The binder, an antibody Fv, covered a largely basic surface of a bacterial RelE/ParE family toxin from a type II toxin-antitoxin system. Helices, strands and loops all contributed to the site, setting arginines and lysines among aromatic and aliphatic side chains.

Target: MKVLWHGEARAEANAATAFYNEKQPGLAQRFLDDLEEALRRIRRHPQAYRQMDGEIRKCRVAHFPYGVIYRVRPDFIEVIAVMHLRRSPGYWEQRA

Starting Fv: VH: QITLKESGPTLVKPTQTLTLTCTFSGFSLSTDDVEVSWIRQPPGKALEWLASINDEYQKVYNPSLKSRLTVTKDTSKNQVVLTMTNMDPVDTATYYCAREIHGNLAYWGQGTLVTVSS VL: DIQMTQSPSSLSTSVGDRVTITCRASQDITDELAWYQQKPGKAPKLLIYDASKLQSGVASRFSGSGSGTDFTFTISSLQPEDVATYFCQQTFLKPYTFGQGTKLEIK

A model of the two together, with the target as the first chain:
Amino acid sequence: MKVLWHGEARAEANAATAFYNEKQPGLAQRFLDDLEEALRRIRRHPQAYRQMDGEIRKCRVAHFPYGVIYRVRPDFIEVIAVMHLRRSPGYWEQRA
Amino acid sequence: QITLKESGPTLVKPTQTLTLTCTFSGFSLSTDDVEVSWIRQPPGKALEWLASINDEYQKVYNPSLKSRLTVTKDTSKNQVVLTMTNMDPVDTATYYCAREIHGNLAYWGQGTLVTVSS
Amino acid sequence: DIQMTQSPSSLSTSVGDRVTITCRASQDITDELAWYQQKPGKAPKLLIYDASKLQSGVASRFSGSGSGTDFTFTISSLQPEDVATYFCQQTFLKPYTFGQGTKLEIK
Repeated sequence: MKVLWHGEARAEANAATAFYNEKQPGLAQRFLDDLEEALRRIRRHPQAYRQMDGEIRKCRVAHFPYGVIYRVRPDFIEVIAVMHLRRSPGYWEQRA
Repeated sequence: QITLKESGPTLVKPTQTLTLTCTFSGFSLSTDDVEVSWIRQPPGKALEWLASINDEYQKVYNPSLKSRLTVTKDTSKNQVVLTMTNMDPVDTATYYCAREIHGNLAYWGQGTLVTVSS
Repeated sequence: DIQMTQSPSSLSTSVGDRVTITCRASQDITDELAWYQQKPGKAPKLLIYDASKLQSGVASRFSGSGSGTDFTFTISSLQPEDVATYFCQQTFLKPYTFGQGTKLEIK
């Protein structure tokens, strides 16, 4: 099942990567590895439990305070946000 | 009212496997967005984070203990289970489960003291 | 792992006094830091999150400040019920790590 990204979600992933690159050598690569693993889990288990609000779900970027906000469509997985979990939920609702 | 409660043995012999269960009330592991952490505290010492499991069954372990830890979830019983192999007297501690909200441990169980001795 | 160093290790002061406890992280953790209170035989209780935000139901005499590596926890006017051990925790990166604690007593 293919994965389609909202442009704003990709921008968020890029910004997080740049942020961690400034904090410690190798940390950006660890973030990217965890993000890729999160996407792999989503692709393998697209029917995982969903949140009550419109089939939108969250998959944690393992060691980091980020979540992949996604939705399962009939033919693809839609990545809506790569969200820092401290942010208020729902700021991405207009992307849906 | 959200509550968490740890259960399991209070005395374990060296080399044995410890199994602890965290039982939840006031929310559902099958339908709610819940991330659960296990934390321990040796008597008079700092807290040590052990593991977490979330609603997506993602598991994260403390690297220093990863080879000894397994965390699982049983949504039909509303329970999270921690298994720790090859127990040693230095593992004597109070063990807690807690609900994690954005890294913050907002809801804690009462804790259970596990003593490891011959 | 991110090391959290807490100071002082113990503190004895009087009811009504201002209490200050510090926590230092071994690297920049932004404001991703929490403070807990733990009374003997009890689980920790979350007081402050995101360095300075007061948890719901927590008395306003408790406060936190700081960003980066240096953080401060303050009790503006110590009450008898505040006798406890206080811990910081970084929430920046797993594994989460805790300060060794500050035992607060009333003299």

All structures and binding effects described here were predicted, not measured. Numbering runs sequentially along each chain rather than by an antibody scheme.

At the start, heavy E35 and E100 formed salt bridges with target R60, and heavy D33 paired with target K58 on the same strand. Light D28 and D31 paired with target K23 and R86, respectively. Light F92 and L93 covered a hydrophobic patch that included target F19, Y20, L27 and F64.

## Step 1: light K94D

After light K94D, the Fv was predicted to hold the toxin more loosely than the running best, which was the starting design. The CDR-L3 lysine had rested against target H63, their backbones hydrogen-bonded, with its charge close to target R60. Aspartate might seem a better neighbor for arginine, but the variant could not be placed reliably. Possibly the long side chain mattered more than the charge repulsion.

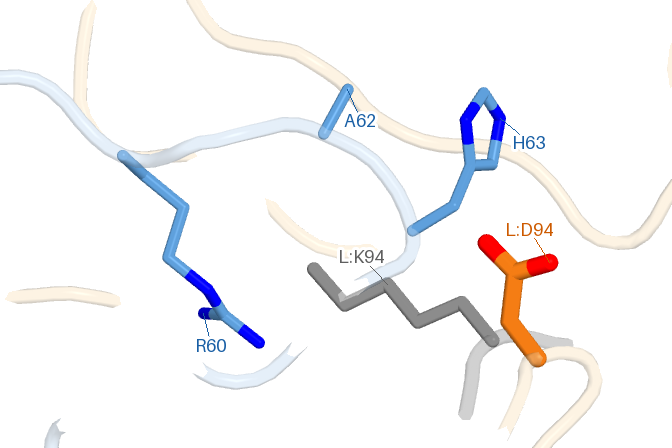
Light K94D near target R60, A62 and H63, with the old side chain gray, the new one orange and target residues blue. Dashes in these pictures mark polar contacts in a single prediction; the text goes by what most predictions agree on, which may be fewer bonds.

## Step 2: heavy E100Y + light D50A

As long as heavy E100Y + light D50A was included, the Fv was expected to fall far short of the running best. Tyrosine removed the CDR-H3 charge that paired with target R60, while alanine shortened a CDR-L2 side chain lying against target R86. No dependable pose emerged, and either loss could have been responsible.

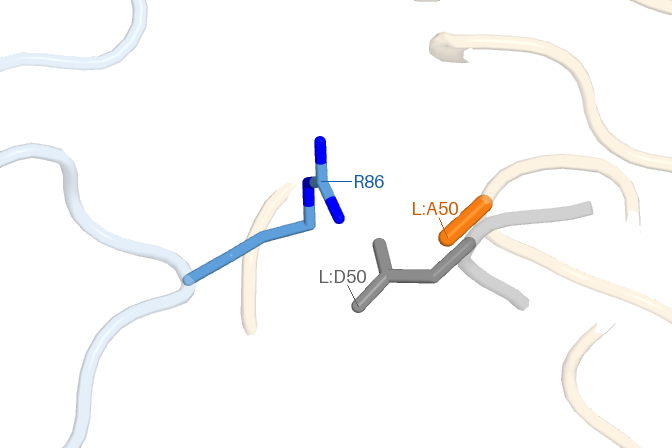
Light D50A beside target R86.

## Step 3: heavy T31Q + heavy E100Q

Following heavy T31Q + heavy E100Q, the complex showed impaired predicted binding. Heavy T31 in CDR-H1 had only grazed target R50, so suspicion fell on heavy position 100, where glutamine kept the shape of glutamate without its charge for target R60. That remained an inference, since the mutations came together and the new pose was uncertain.

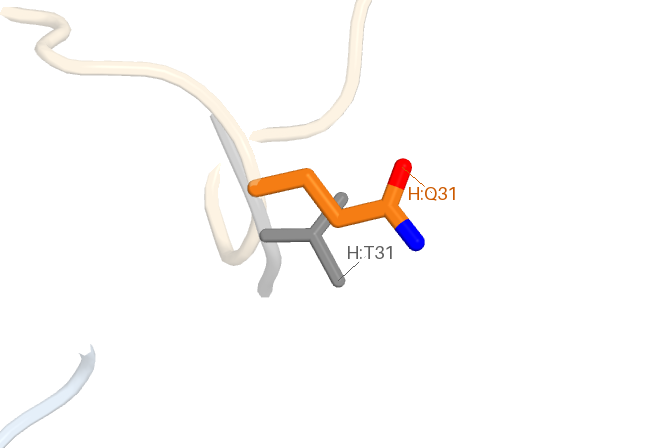
Heavy T31Q, with the variant laid onto the earlier design's pose and no target residue near enough to draw.

## Step 4: light T30Y + light K94W

After light T30Y + light K94W, the modelled grip was far looser than that of the running best. Light T30 in CDR-L1 had touched target F19, and light K94 had lain along target H63. Large rings may have crowded either spot, though there was no trustworthy pose in which to check.

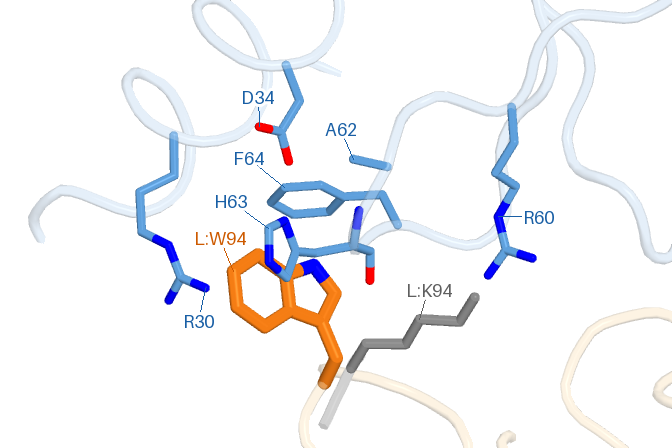
Light K94W, overlaid on the earlier design's pose, with target R30, D34, R60, A62, H63 and F64.

## Step 5: heavy E100R

With heavy E100R in place, the Fv was predicted to underperform the running best by a wide margin. This single mutation turned a salt-bridge partner of target R60 into another arginine. The new geometry was unresolved, but losing the acid would fit the tyrosine and glutamine variants too, and repulsion probably added to the cost here.

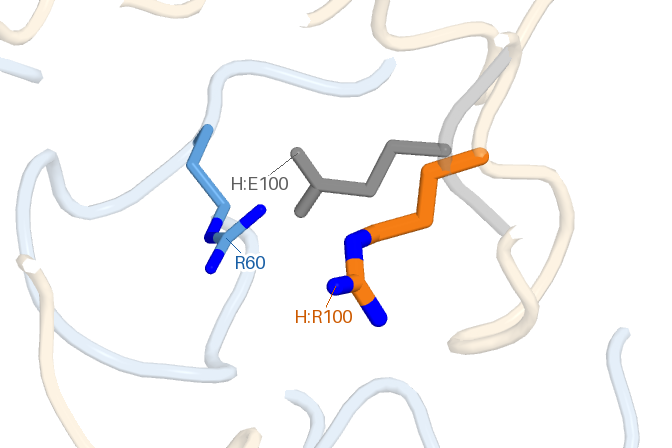
Heavy E100R and target R60, with the variant superposed on the earlier design's pose.

## Step 6: light D31F

Following light D31F, computed binding was weaker than for the running best. The CDR-L1 aspartate had formed a salt bridge with R86 in a target loop. Phenylalanine can stack against arginine, but no reliable pose supported that here, and the ring apparently did not make up for the lost aspartate.

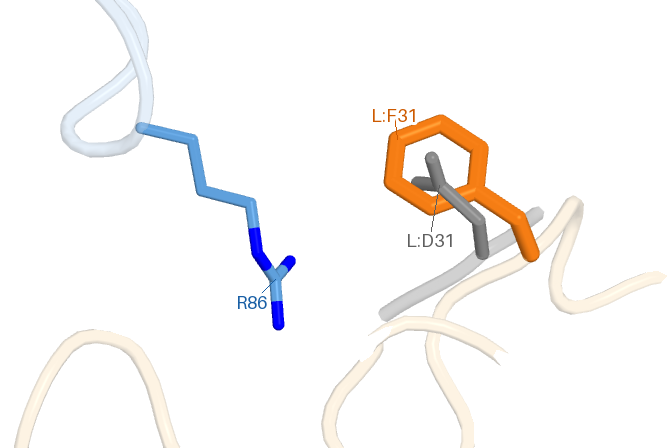
Light D31F next to target R86.

## Step 7: heavy Y57K + light D31E

After heavy Y57K + light D31E, the Fv was predicted to hold on about as tightly as the running best. Heavy Y57 in CDR-H2 had only brushed target R41, whereas the lysine settled against target A48 and Y49. Light E31 kept its charge but had no steady partner.

The pose also shifted. Heavy L29 and S30 gained backbone hydrogen bonds to target R50, which heavy D32 now touched as well, while light D50 left target R86 and light L93 left target H63. Gains and losses seem to have cancelled, and the pair was not carried forward.

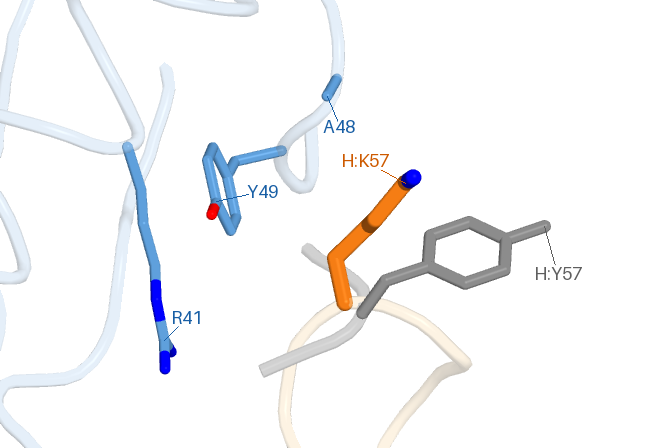
Heavy Y57K with target R41, A48 and Y49.

## Step 8: heavy E100G + light D31N

As long as it carried heavy E100G + light D31N, the Fv was expected to trail the running best. The mutations removed acids that had paired with target R60 and R86, and glycine may also have loosened CDR-H3. The variant had no well-defined pose, and the cost could not be divided between the sites.

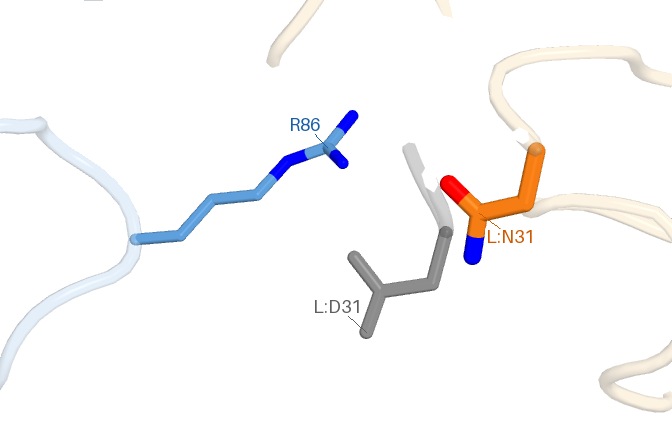
Light D31N alongside target R86.

## Step 9: light T91D

Following light T91D, the modelled complex showed poorer binding than the running best, still the starting design. This CDR-L3 threonine had no persistent contact with the toxin, and the variant's placement was uncertain, so the contacts did not explain the result.

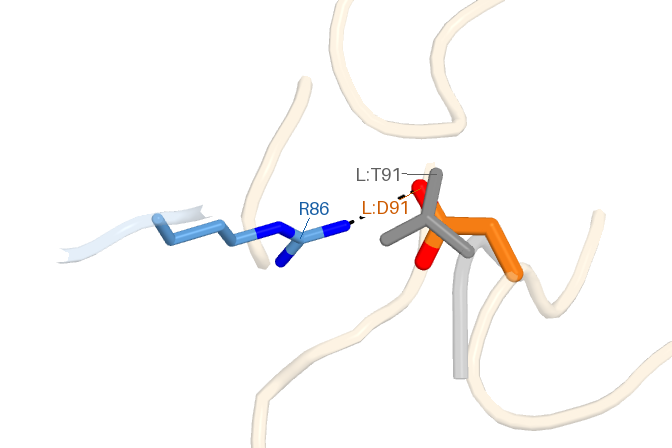
Light T91D shown with target R86.

## Step 10: heavy D33W + light D50W

After heavy D33W + light D50W, the Fv was predicted to hold the toxin more tightly, and it became the running best. In CDR-H1, heavy W33 traded the salt bridge with target K58 for broad contact with target K58, R60, G67, I69, M83 and L85. Light W50 lay against target R86, as the aspartate had. Tryptophan plausibly suited both places because its ring can cover hydrophobic groups and lie flat against basic side chains.

Other acids took up charge pairing, heavy D32 with target K58 and light E32 with target R86. Neither tryptophan was tried alone, so the credit belonged to the pair.

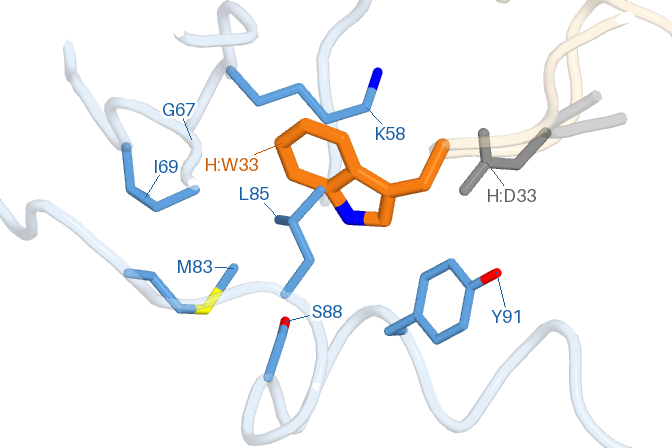
Heavy D33W, with the old binder laid onto the new pose, among target K58, G67, I69, M83, L85, S88 and Y91.

## Step 11: heavy D32E + heavy V60W

With heavy D32E + heavy V60W included, the Fv was expected to bind far less well than the new running best. Heavy D32 had been paired with target K58, and heavy V60 in CDR-H2 had fitted against target A62 and H63. The longer acid may have misplaced its charge, or tryptophan may have been too large for the valine's space. No convincing pose distinguished these possibilities.

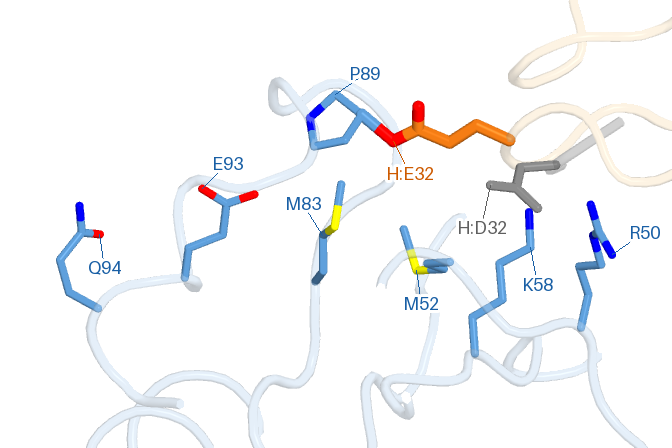
Heavy D32E with target R50, M52, K58, M83, P89, E93 and Q94.

## Step 12: heavy I101V + light K94F

Following heavy I101V + light K94F, predicted binding was severely impaired and the pose became uncertain. Heavy I101 in CDR-H3 had made no lasting target contact, whereas light K94 had engaged target H63. The earlier aspartate and tryptophan variants made loss of the lysine the likelier cause, although valine could have altered the heavy loop.

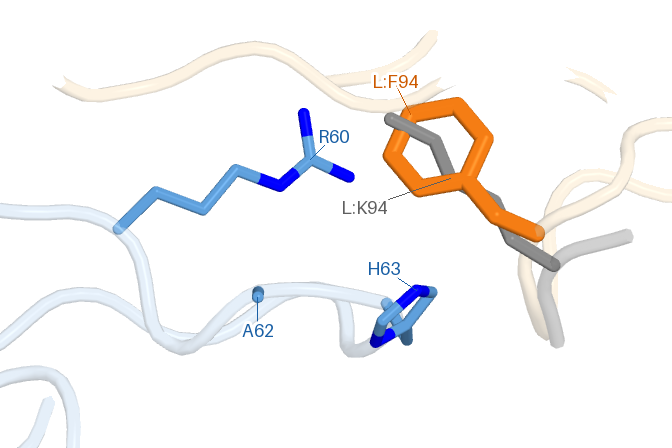
Light K94F near target R60, A62 and H63.

## Step 13: light K94R

After light K94R, the computed hold on the toxin was tighter, and the mutation joined the running best. Arginine preserved the contact and backbone hydrogen bond with target H63 and added a hydrogen bond to the backbone of target A62. The gain came even though the like charge of target R60 remained close, heavy D32 lost its salt bridge with target K58, and heavy W33 lost touch with target M83. A long, positively charged hydrogen-bond donor therefore seemed to suit this loop, which would also fit the acidic and aromatic variants.

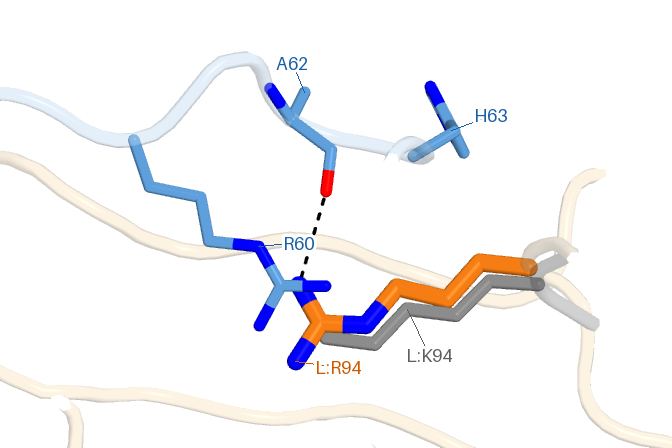
Light K94R beside target R60, A62 and H63.

## Step 14: heavy D55N + light E32M

As long as heavy D55N + light E32M was present, the Fv was predicted to lag far behind the running best. Heavy D55 in CDR-H2 had only skimmed target Y49 and R50, while light E32 in CDR-L1 had formed a salt bridge with target R86. Losing that bridge was the simplest explanation, but both mutations removed negative charge facing a basic surface, and the variant could not be positioned with confidence.

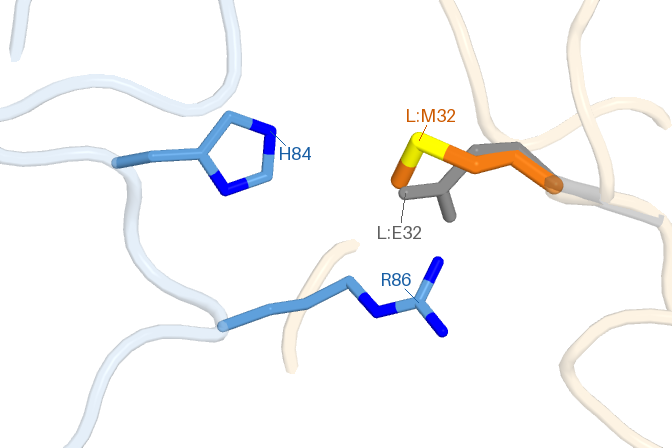
Light E32M, overlaid on the earlier design's pose, with target H84 and R86.

## Step 15: heavy Q58M + light Q27H

Following heavy Q58M + light Q27H, the complex showed improved predicted binding, and both mutations were kept. Heavy Q58 in CDR-H2 had touched target Y49 and R60 and hydrogen-bonded to the latter's backbone. Methionine gave up that bond and lay against target R41, R60 and A62, perhaps favoring the alanine and the aliphatic stems of the arginines. In CDR-L1, light H27 made fuller contact with target Q24, where glutamine had only grazed target Q24 and L27.

Elsewhere, heavy D55 closed on target Y49, heavy S30 and W33 lost contact with target R50 and G67 respectively, and heavy D32 lost a backbone hydrogen bond to target K58. Neither mutation could be credited separately.

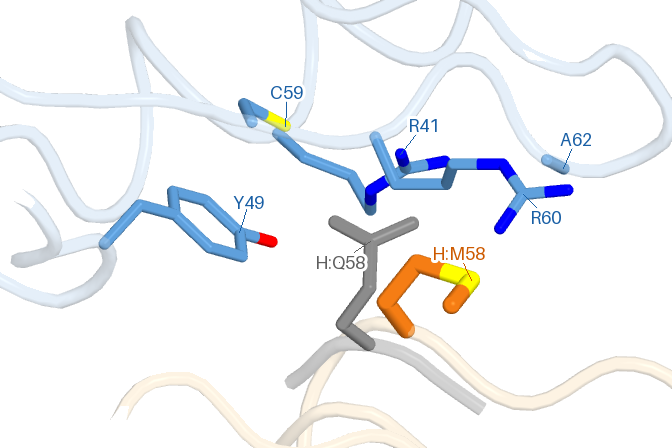
Heavy Q58M among target R41, Y49, C59, R60 and A62.

## The overall best

The top-ranked design combined heavy D33W + heavy Q58M + light Q27H + light D50W + light K94R. Its predicted binding was far better than the start's, and its interface was modelled with confidence.

Final Fv: VH: QITLKESGPTLVKPTQTLTLTCTFSGFSLSTDWVEVSWIRQPPGKALEWLASINDEYMKVYNPSLKSRLTVTKDTSKNQVVLTMTNMDPVDTATYYCAREIHGNLAYWGQGTLVTVSS VL: DIQMTQSPSSLSTSVGDRVTITCRASHDITDELAWYQQKPGKAPKLLIYWASKLQSGVASRFSGSGSGTDFTFTISSLQPEDVATYFCQQTFLRPYTFGQGTKLEIK

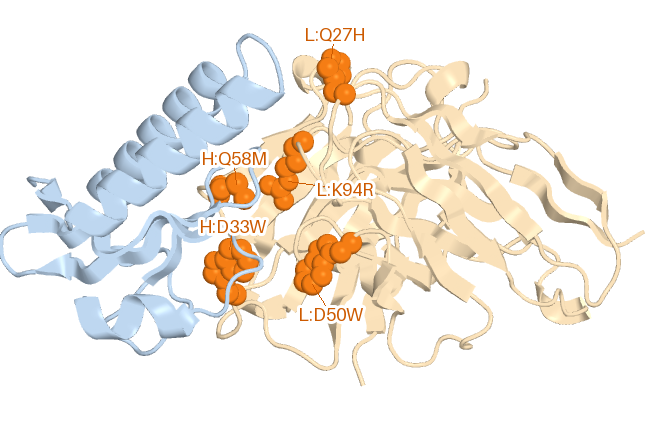
The whole final complex, with the target pale blue, the binder pale orange and side chains that differ from the start as orange spheres.

## What this target wants

The predictions favored meeting the toxin's basic residues with both acids and broad nonpolar side chains. In the final model, target R86 had light D31 and E32 for charge and light W50 for cover. Target R60 had heavy E35 and M58, target K58 and Q51 lay against heavy W33, and target K23 paired with light D28. Glutamate also looked worth keeping at heavy position 100: every variant lacking it ranked lower, although its salt bridge was not among the final contacts.

Along the target loop from A62 to F64, the predictions favored arginine at light position 94, with aliphatic heavy V60 and light L93 nearby. Aromatic light F92 covered target F19 and Y20, and heavy H102 hydrogen-bonded to the backbone of target L85, though neither was varied.

The predictions argued against a positive charge at heavy position 100, aspartate at light positions 91 or 94, and phenylalanine at light position 31. Paired mutations also cast doubt on rings at light positions 30 and 94 or heavy position 60, and on removing the acid at light position 32. Neither negative charge nor bulk was favored everywhere on this basic surface, so each needs a position that can accommodate it.